Side-chain edits in a minibinder against dethiobiotin synthetase

The binder covers a mostly helical surface of dethiobiotin synthetase from Cyanophyceae. Two target helices present aromatic and aliphatic side chains among polar and charged ones, and a short strand beside them offers backbone for hydrogen bonding. The binder has 68 residues, arranged in three helices and a short strand of its own. All structures and binding effects here are computed, not measured, and may be mistaken.

Target sequence: MDIKTARDVVMTQADLTVSDSFLTRLRQHQPPVPGQMTSLLLALKTLTADLKAAKQLELTLVYALHQLAYESRQFYEQGKRARVEWPPLLDADIERIAIAIAQIFKGDA

Starting binder sequence: SEERRLLEEELAAYAESAARSRTVSAAEAARVFQRIVRVNAPAGRASRLAAGSTEEEVEEVLSFALGQ

The predicted pose of the binder on its target:
């Protein structure tokens, strides 16, 4: 995946104004669309390789990464409390998102 | 949940201040991320991130999730 596509995937999937974005679907207690999680995780891996040495980051990208890390877990747990039947792997996939974002910001904290 | 409310205020203020500068230091972004990890830790998922992980361990998790 090229870096421009990876950035666009992250920005779109974190955008709560987009009706089918990853976060919008979770907020509405809808499971991710098929392939949506794989595309997002691949985009995060691609960004990690590109941004590893960066000391300054584009803030719109940073905001999207923070939203993905925070709101994905919040919406998932809210749905669990509301008895939403989430896909079995979604819990682990949300943790993988957080791990991927940790690697983007730094390697070992 | 006062901790969560304060984090959400910080995230909103962060996004608004960013509109003027267009960049943020990687160190500041990481600091906000660490607060997200702590707020989410009661769900029992973020403990590895809070304890720190090696670059190799993180890479293995991502490779498994993406391909296998």
């Amino acid at each position: 995946m090229d870096i421009k596509t990876a950035r666009d995937v992250v920005m779109t999937q974190a955008d709560l104004t987009v009706s089918d974005s990853f976060l919008t679907r979770l907020r509405q207690h809808q499971p991710p669309v098929p392939g949506q999680m794989t595309s997002l995780l691949l985009a995060l891996k691609t960004l990690t390789a590109d941004l590893k040495a960066a000391k300054q980051l584009e803030l719109t990208l940073v905001y999207a990464l923070h939203q993905l890390a925070y709101e994905s877990r919040q919406f998932y747990e809210q749905g669990k409390r509301a008895r939403v039947e989430w896909p079995p792997l979604l819990d682990a996939d949300i943790e993988r998102i957080a791990i991927a974002i940790a690697q983007i910001f730094k390697g070992d904290a | 949940s006062e901790e969560r409310r304060l984090l959400e205020e910080e995230l909103a203020a962060y996004a608004e201040s960013a509109a003027r500068s267009r960049t943020v230091s990687a160190a500041e972004a990481a600091r906000v991320f660490q607060r997200i990890v702590r707020v989410n830790a009661p769900a029992g998922r973020a403990s590895r991130l809070a304890a720190g992980s090696t670059e190799e361990e993180v890479e293995e998790v991502l490779s498994f999730a993406l391909g296998q």

Each variant is made from the current lead, initially the starting design. Target residues are always marked as such; all others belong to the binder.

1. Leucine goes in place of Asn40, a second-helix residue that lies against target Arg73 and hydrogen-bonds to target Gln74 and the backbone of target Ala69. This variant is predicted to bind less tightly than the current lead. Leucine touches target Tyr70, Arg73 and Gln74, but that packing apparently fails to repay the lost hydrogen bonds. Asn40 stays.

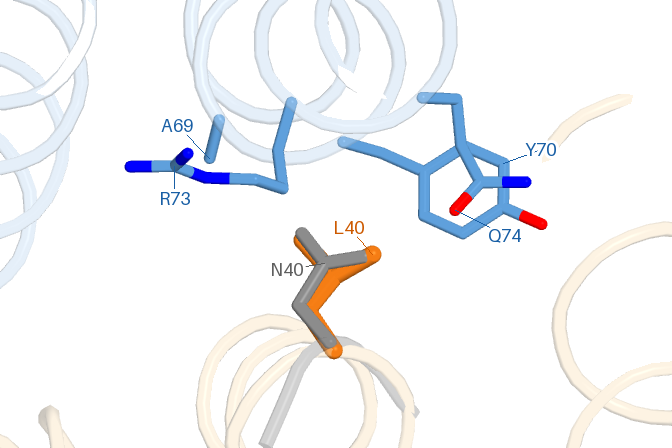
Leucine (orange) in place of Asn40 (gray), with target Ala69, Tyr70, Arg73 and Gln74 in blue. Dashes in these pictures mark polar contacts in a single prediction; the description keeps to bonds found in a majority of the models.

2. The edit is arginine in place of Ala46, which grazes target Glu95 from the second helix. When it is introduced, the modelled complex is about as tight as before. Arginine finds no lasting partner on the target, despite the nearby acid, which may explain the tie. Ala46 stays.

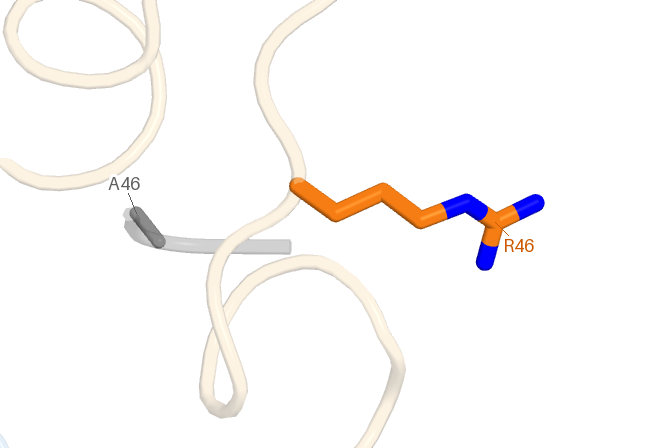
Arginine in place of Ala46, with the earlier binder laid onto the new pose.

3. Tyrosine goes in place of Gln34, a second-helix residue with no stable target contact. The computed interaction keeps roughly the strength of the current lead. Tyrosine also stays unengaged. The pose shifts and Arg48 forms a salt bridge with target Glu95, without evident net benefit. Gln34 stays.

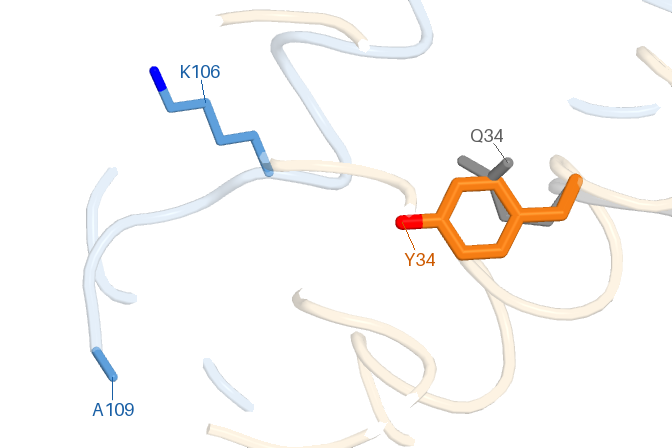
Tyrosine in place of Gln34, with target Lys106 and Ala109.

4. Glutamine in place of Asn40 lengthens the side chain that hydrogen-bonds to target Ala69 and Gln74. Predicted binding comes out weaker than for the current lead. Glutamine bonds instead to the backbone of target Tyr70 and rests against target Tyr70 and Arg73. The extra methylene probably carries the amide out of register with its original partners. Asn40 stays.

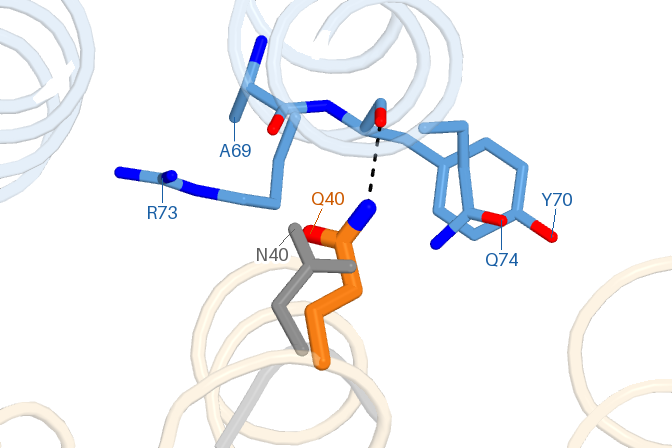
Glutamine in place of Asn40, among target Ala69, Tyr70, Arg73 and Gln74.

5. Aspartate in place of Arg22 reverses the charge of a loop residue whose backbone pairs with that of target Leu59. Computed binding strength seems level with the current lead. The hydrogen bond survives, and because it uses only main-chain atoms, the side chain likely matters little. Arg22 stays.

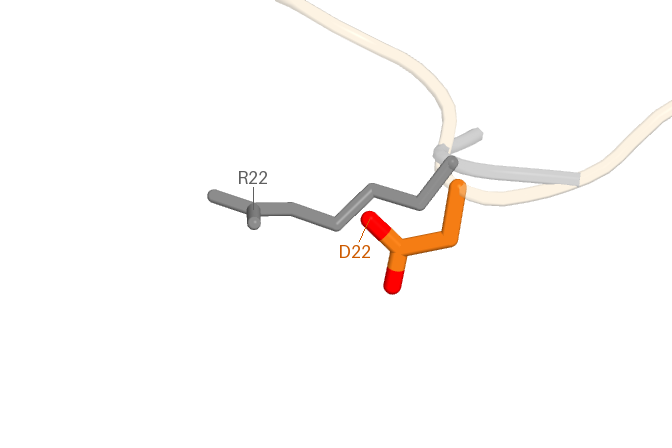
Aspartate in place of Arg22 on the binder.

6. Aspartate goes in place of Leu11, which rests on target Tyr70 from the first helix. With this edit applied, binding is predicted to be sharply reduced. The variant has no reliable pose, so its contacts cannot be read. A plausible cause is the cost of stripping water from a short, charged side chain beside an aromatic ring. Leu11 stays.

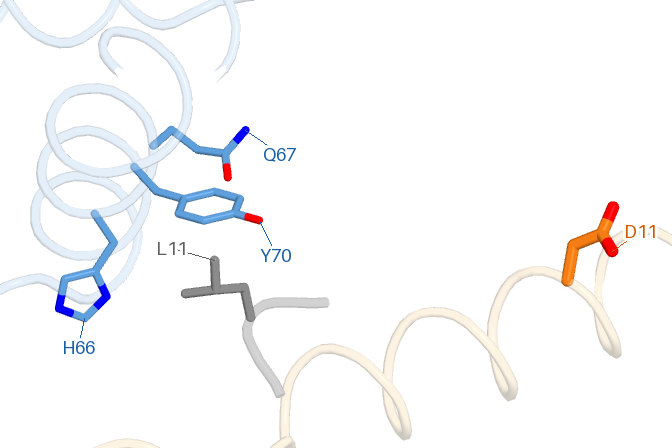
Aspartate in place of Leu11, laid onto the earlier design's pose, with target His66, Gln67 and Tyr70.

7. Leucine goes in place of Ala26, at the start of the second helix, where alanine touches target Lys55 and Leu57 and shares a backbone hydrogen bond with that lysine. This variant is predicted to bind more tightly than the current lead. Leucine keeps both lysine contacts and trades target Leu57 for target Phe105, while Val61 meets target Arg96. Reaching the aromatic ring probably buries more nonpolar surface. Leu26 is carried forward.

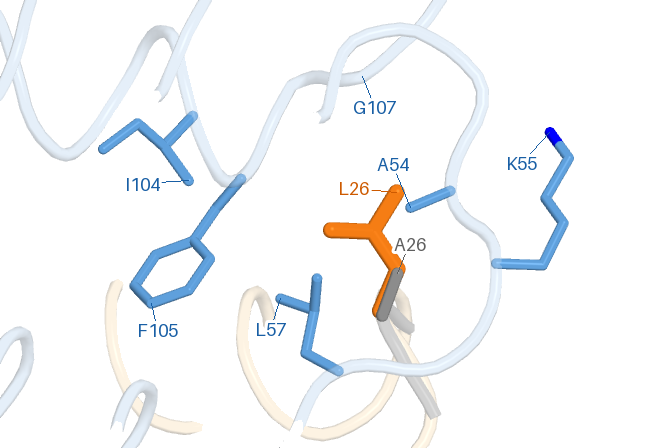
Leucine in place of Ala26, with target Lys55, Leu57, Ile104 and Phe105.

8. The edit is leucine in place of Ala29, a second-helix residue that sits against target Val62 and Phe105 and hydrogen-bonds through its backbone to target His66. When it is introduced, the modelled complex is far weaker. No dependable pose emerges. The space likely fits a methyl group and little more, so leucine would force the helices apart. Ala29 stays.

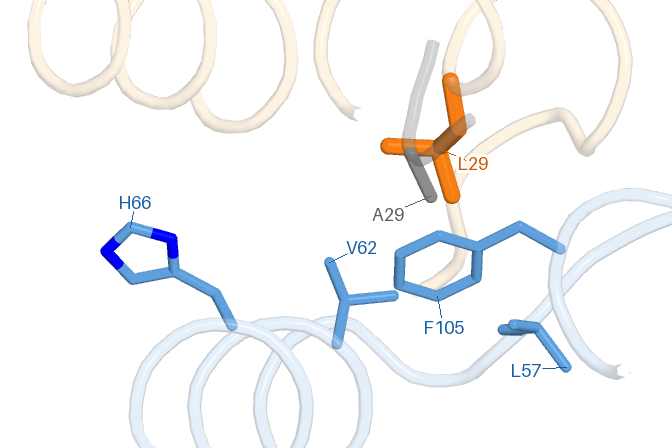
Leucine in place of Ala29, with target Leu57, Val62, His66 and Phe105.

9. Isoleucine goes in place of Gly44, which makes no persistent target contact from the second helix. The computed interaction gains strength over the current lead. Isoleucine meets target Arg73. Elsewhere, Ser47 hydrogen-bonds to target Asp91, Arg4 bonds to target Tyr70 and Tyr14 reaches target Val62, while Leu49 and Val58 leave target Ile99. New packing, a steadier helix without glycine, or both could be responsible. Ile44 is carried forward.

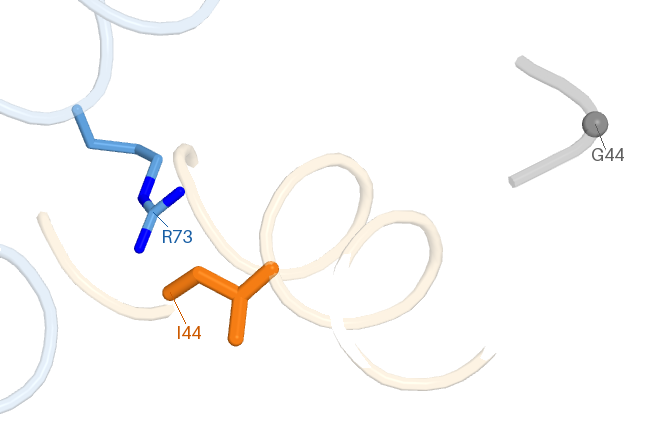
Isoleucine in place of Gly44 beside target Arg73, with the earlier binder laid onto the new pose.

10. Leucine goes in place of Ala65, which only brushes target Ala102 from the third helix. Predicted binding comes out stronger than for the current lead. Leucine settles on target Ala98 and Ile99, probably covering a hydrophobic patch that alanine is too short to reach. Ala43 also takes over from Ile44 against target Arg73. Leu65 is carried forward.

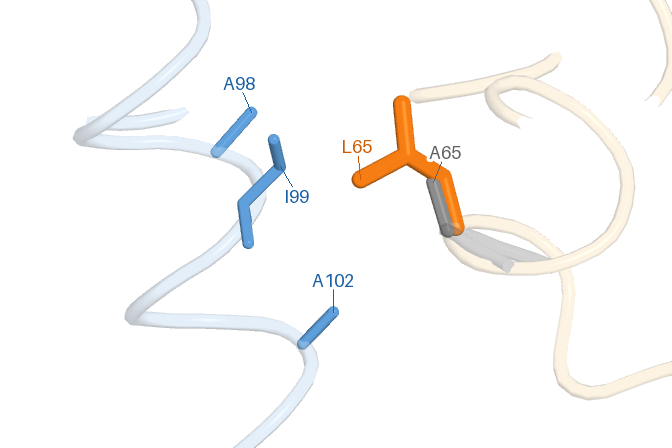
Leucine in place of Ala65, with target Ala98, Ile99 and Ala102.

11. Tryptophan in place of Leu65 changes the side chain lying on target Ala98 and Ile99. Computed binding strength seems far lower than for the current lead. Tryptophan touches the same residues, but Ser47 loses its bond to target Asp91, and Arg48 pairs with that acid while nearing the like charge of target Arg73. The bulky ring may disturb how the binder sits, though the contacts hardly explain so large a drop. Leu65 stays.

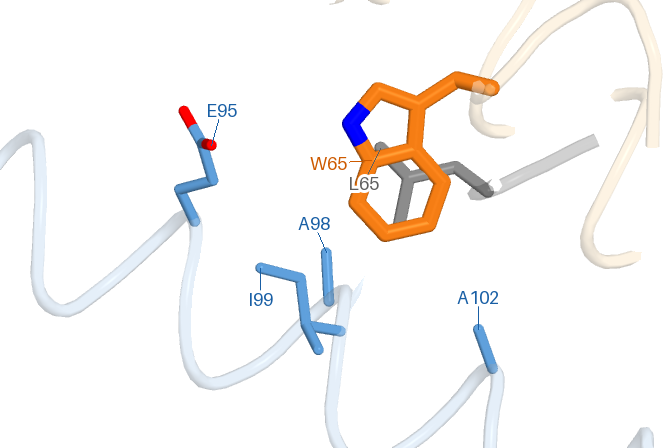
Tryptophan in place of Leu65, with target Glu95, Ala98, Ile99 and Ala102.

12. Tyrosine goes in place of Asn40, the hydrogen-bond partner of target Ala69 and Gln74. With this edit applied, binding is expected to be maintained. Tyrosine gives up those bonds and lies against target Tyr70, Arg73 and Gln74, as leucine does in variant 1. Its broader ring may compensate better, although the surrounding design also differs by now. Asn40 stays.

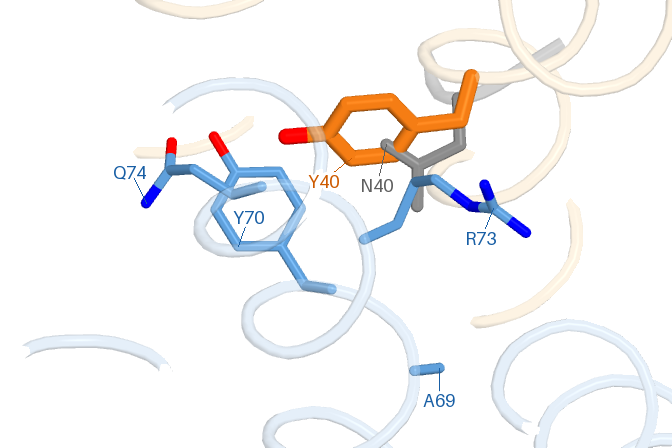
Tyrosine in place of Asn40, among target Ala69, Tyr70, Arg73 and Gln74.

13. Tryptophan goes in place of Phe33, which projects from the second helix toward target Ala69, Ile101, Ala102 and Phe105. This variant is predicted to bind less tightly than the current lead. Tryptophan keeps those neighbours and adds target Ala98. The pocket probably suits phenylalanine already, so a larger ring can touch more while fitting less well. Phe33 stays.

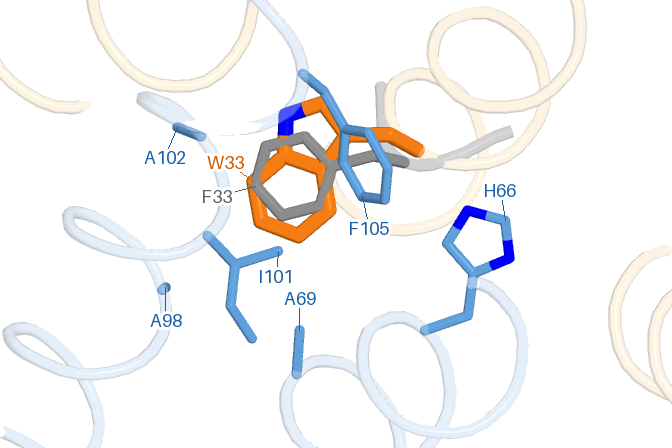
Tryptophan in place of Phe33, with target Ala69, Ala98, Ile101, Ala102 and Phe105.

14. The edit is glutamate in place of Arg4, which hydrogen-bonds to target Gln74 from early in the first helix. When it is introduced, the modelled complex is essentially no different in strength. Glutamate only skims target Tyr70 and Gln74. The lost bond is probably exposed to water and worth little. Arg4 stays.

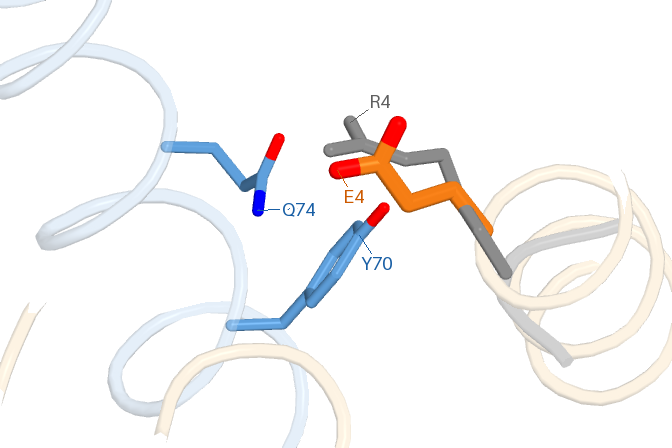
Glutamate in place of Arg4, with target Tyr70 and Gln74.

15. Aspartate in place of Glu8 shortens a first-helix side chain that both touches and hydrogen-bonds to target Tyr70. The computed interaction keeps about the strength of the current lead. Aspartate scarcely reaches the ring, which suggests that this contact contributes little. Glu8 stays.

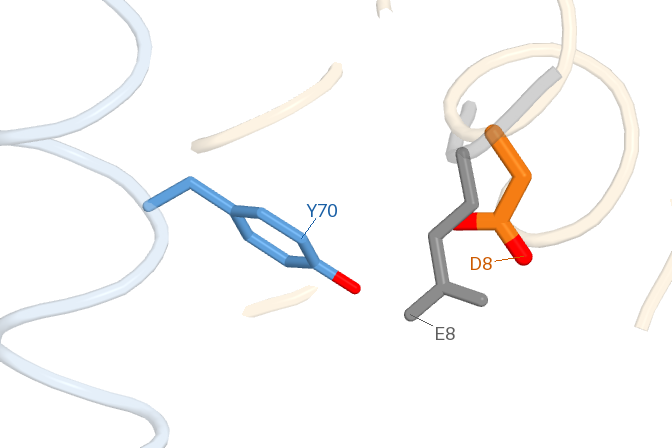
Aspartate in place of Glu8, with target Tyr70.

16. Aspartate goes in place of Ala18, which rests on target Leu59 from the first helix. Predicted binding comes out about equal to that of the current lead. Aspartate holds no steady contact, and Val24 loses touch with target Val62. The charge can perhaps remain in water at this edge of the interface. Ala18 stays.

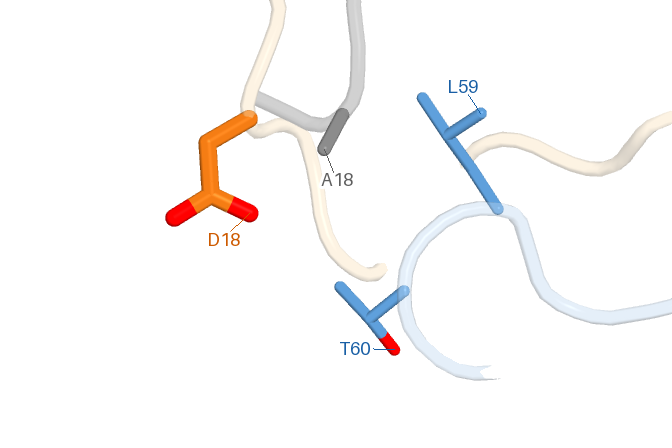
Aspartate in place of Ala18, with target Leu59 and Thr60.

17. Glycine goes in place of Ser17, a first-helix residue in marginal contact with target Leu59. Computed binding strength seems higher than for the current lead. Glycine is just as marginal there, and Leu26 stops packing against target Lys55, so the contacts do not explain the gain. Gly17 is carried forward.

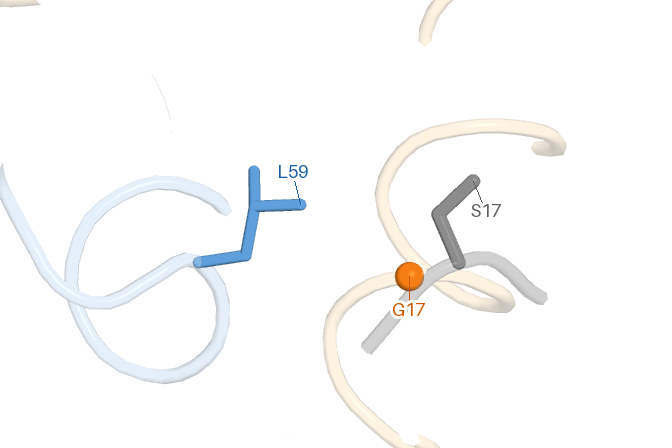
Glycine in place of Ser17, with target Leu59.

18. Methionine goes in place of Leu7, which leans on target Tyr70 from the first helix. With this edit applied, binding is expected to be maintained. Methionine covers the same ring, apparently an adequate nonpolar substitute. Leu26 meets target Leu57, while Arg4 and Glu8 lose hydrogen bonds and Leu11 leaves target Tyr70. Leu7 stays.

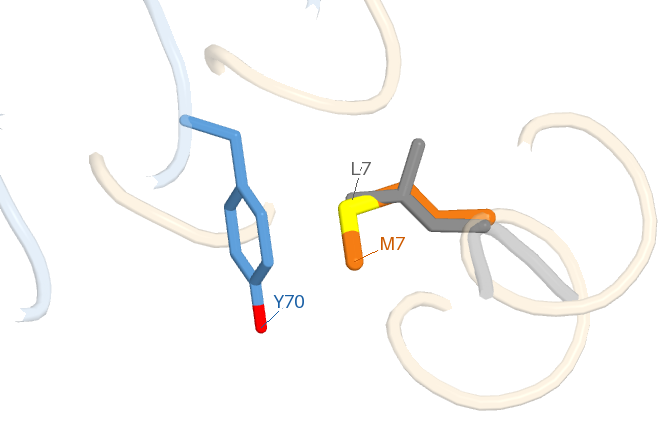
Methionine in place of Leu7, with target Tyr70.

19. Glutamine goes in place of Leu11, which now lies against target His66 and Tyr70. This variant is predicted to bind about as tightly as the current lead. Glutamine stays on the tyrosine and hydrogen-bonds to target Gln67. Set beside aspartate in variant 6, this suggests that the site tolerates polarity if the side chain is neutral and long enough to pack. Leu11 stays.

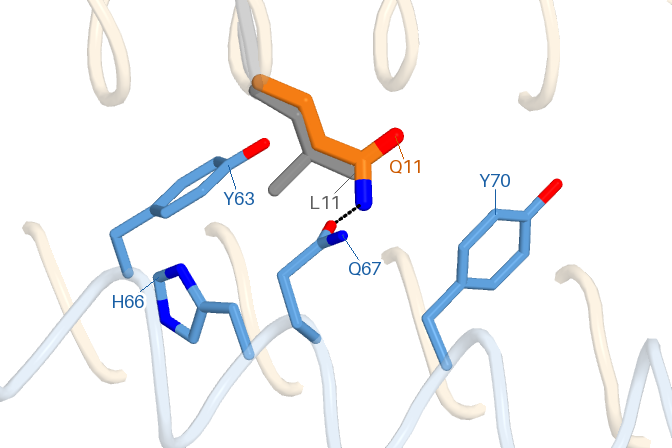
Glutamine in place of Leu11, with target Tyr63, His66, Gln67 and Tyr70.

The best design overall has glycine in place of Ser17, leucine in place of Ala26, isoleucine in place of Gly44 and leucine in place of Ala65. It is predicted to bind far more tightly than the starting design, with a confidently modelled interface.

Final binder sequence: SEERRLLEEELAAYAEGAARSRTVSLAEAARVFQRIVRVNAPAIRASRLAAGSTEEEVEEVLSFLLGQ

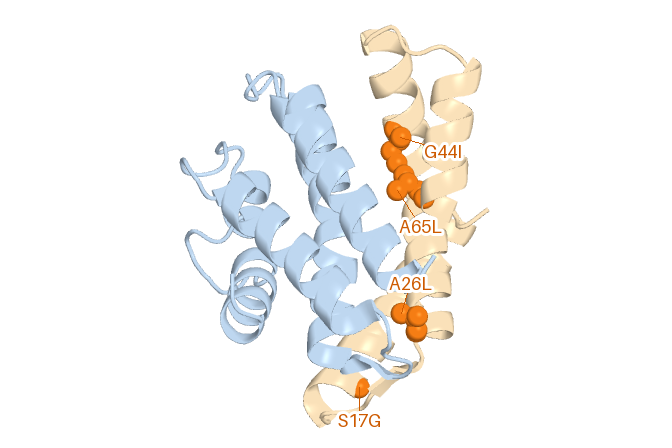
The whole final complex, with the target pale blue, the binder pale orange and the side chains that differ from the start as orange spheres.

Against this target, the predictions favor a nonpolar core with closely matched side-chain sizes. Around target Phe105, that means leucine at binder position 26, a small alanine at 29 and phenylalanine at 33. Leucine at 65 suits target Ala98 and Ile99. Near target Arg73, isoleucine is preferred to glycine at 44, and position 40 takes a hydrogen-bonding asparagine or a broad tyrosine. Target Tyr70 is well served by uncharged side chains with some reach: leucine or methionine at 7, and leucine or glutamine at 11. Backbone bonds from binder positions 22, 24 and 26 run along the target's strand and its flanks, and glycine is favored over serine at 17 for unclear reasons.

Binder positions 4, 8, 18, 22, 34 and 46 each tolerate the one edit tried. The predictions argue against aspartate at 11, leucine at 29 and tryptophan at 65 most strongly, and also against tryptophan at 33 and leucine or glutamine at 40.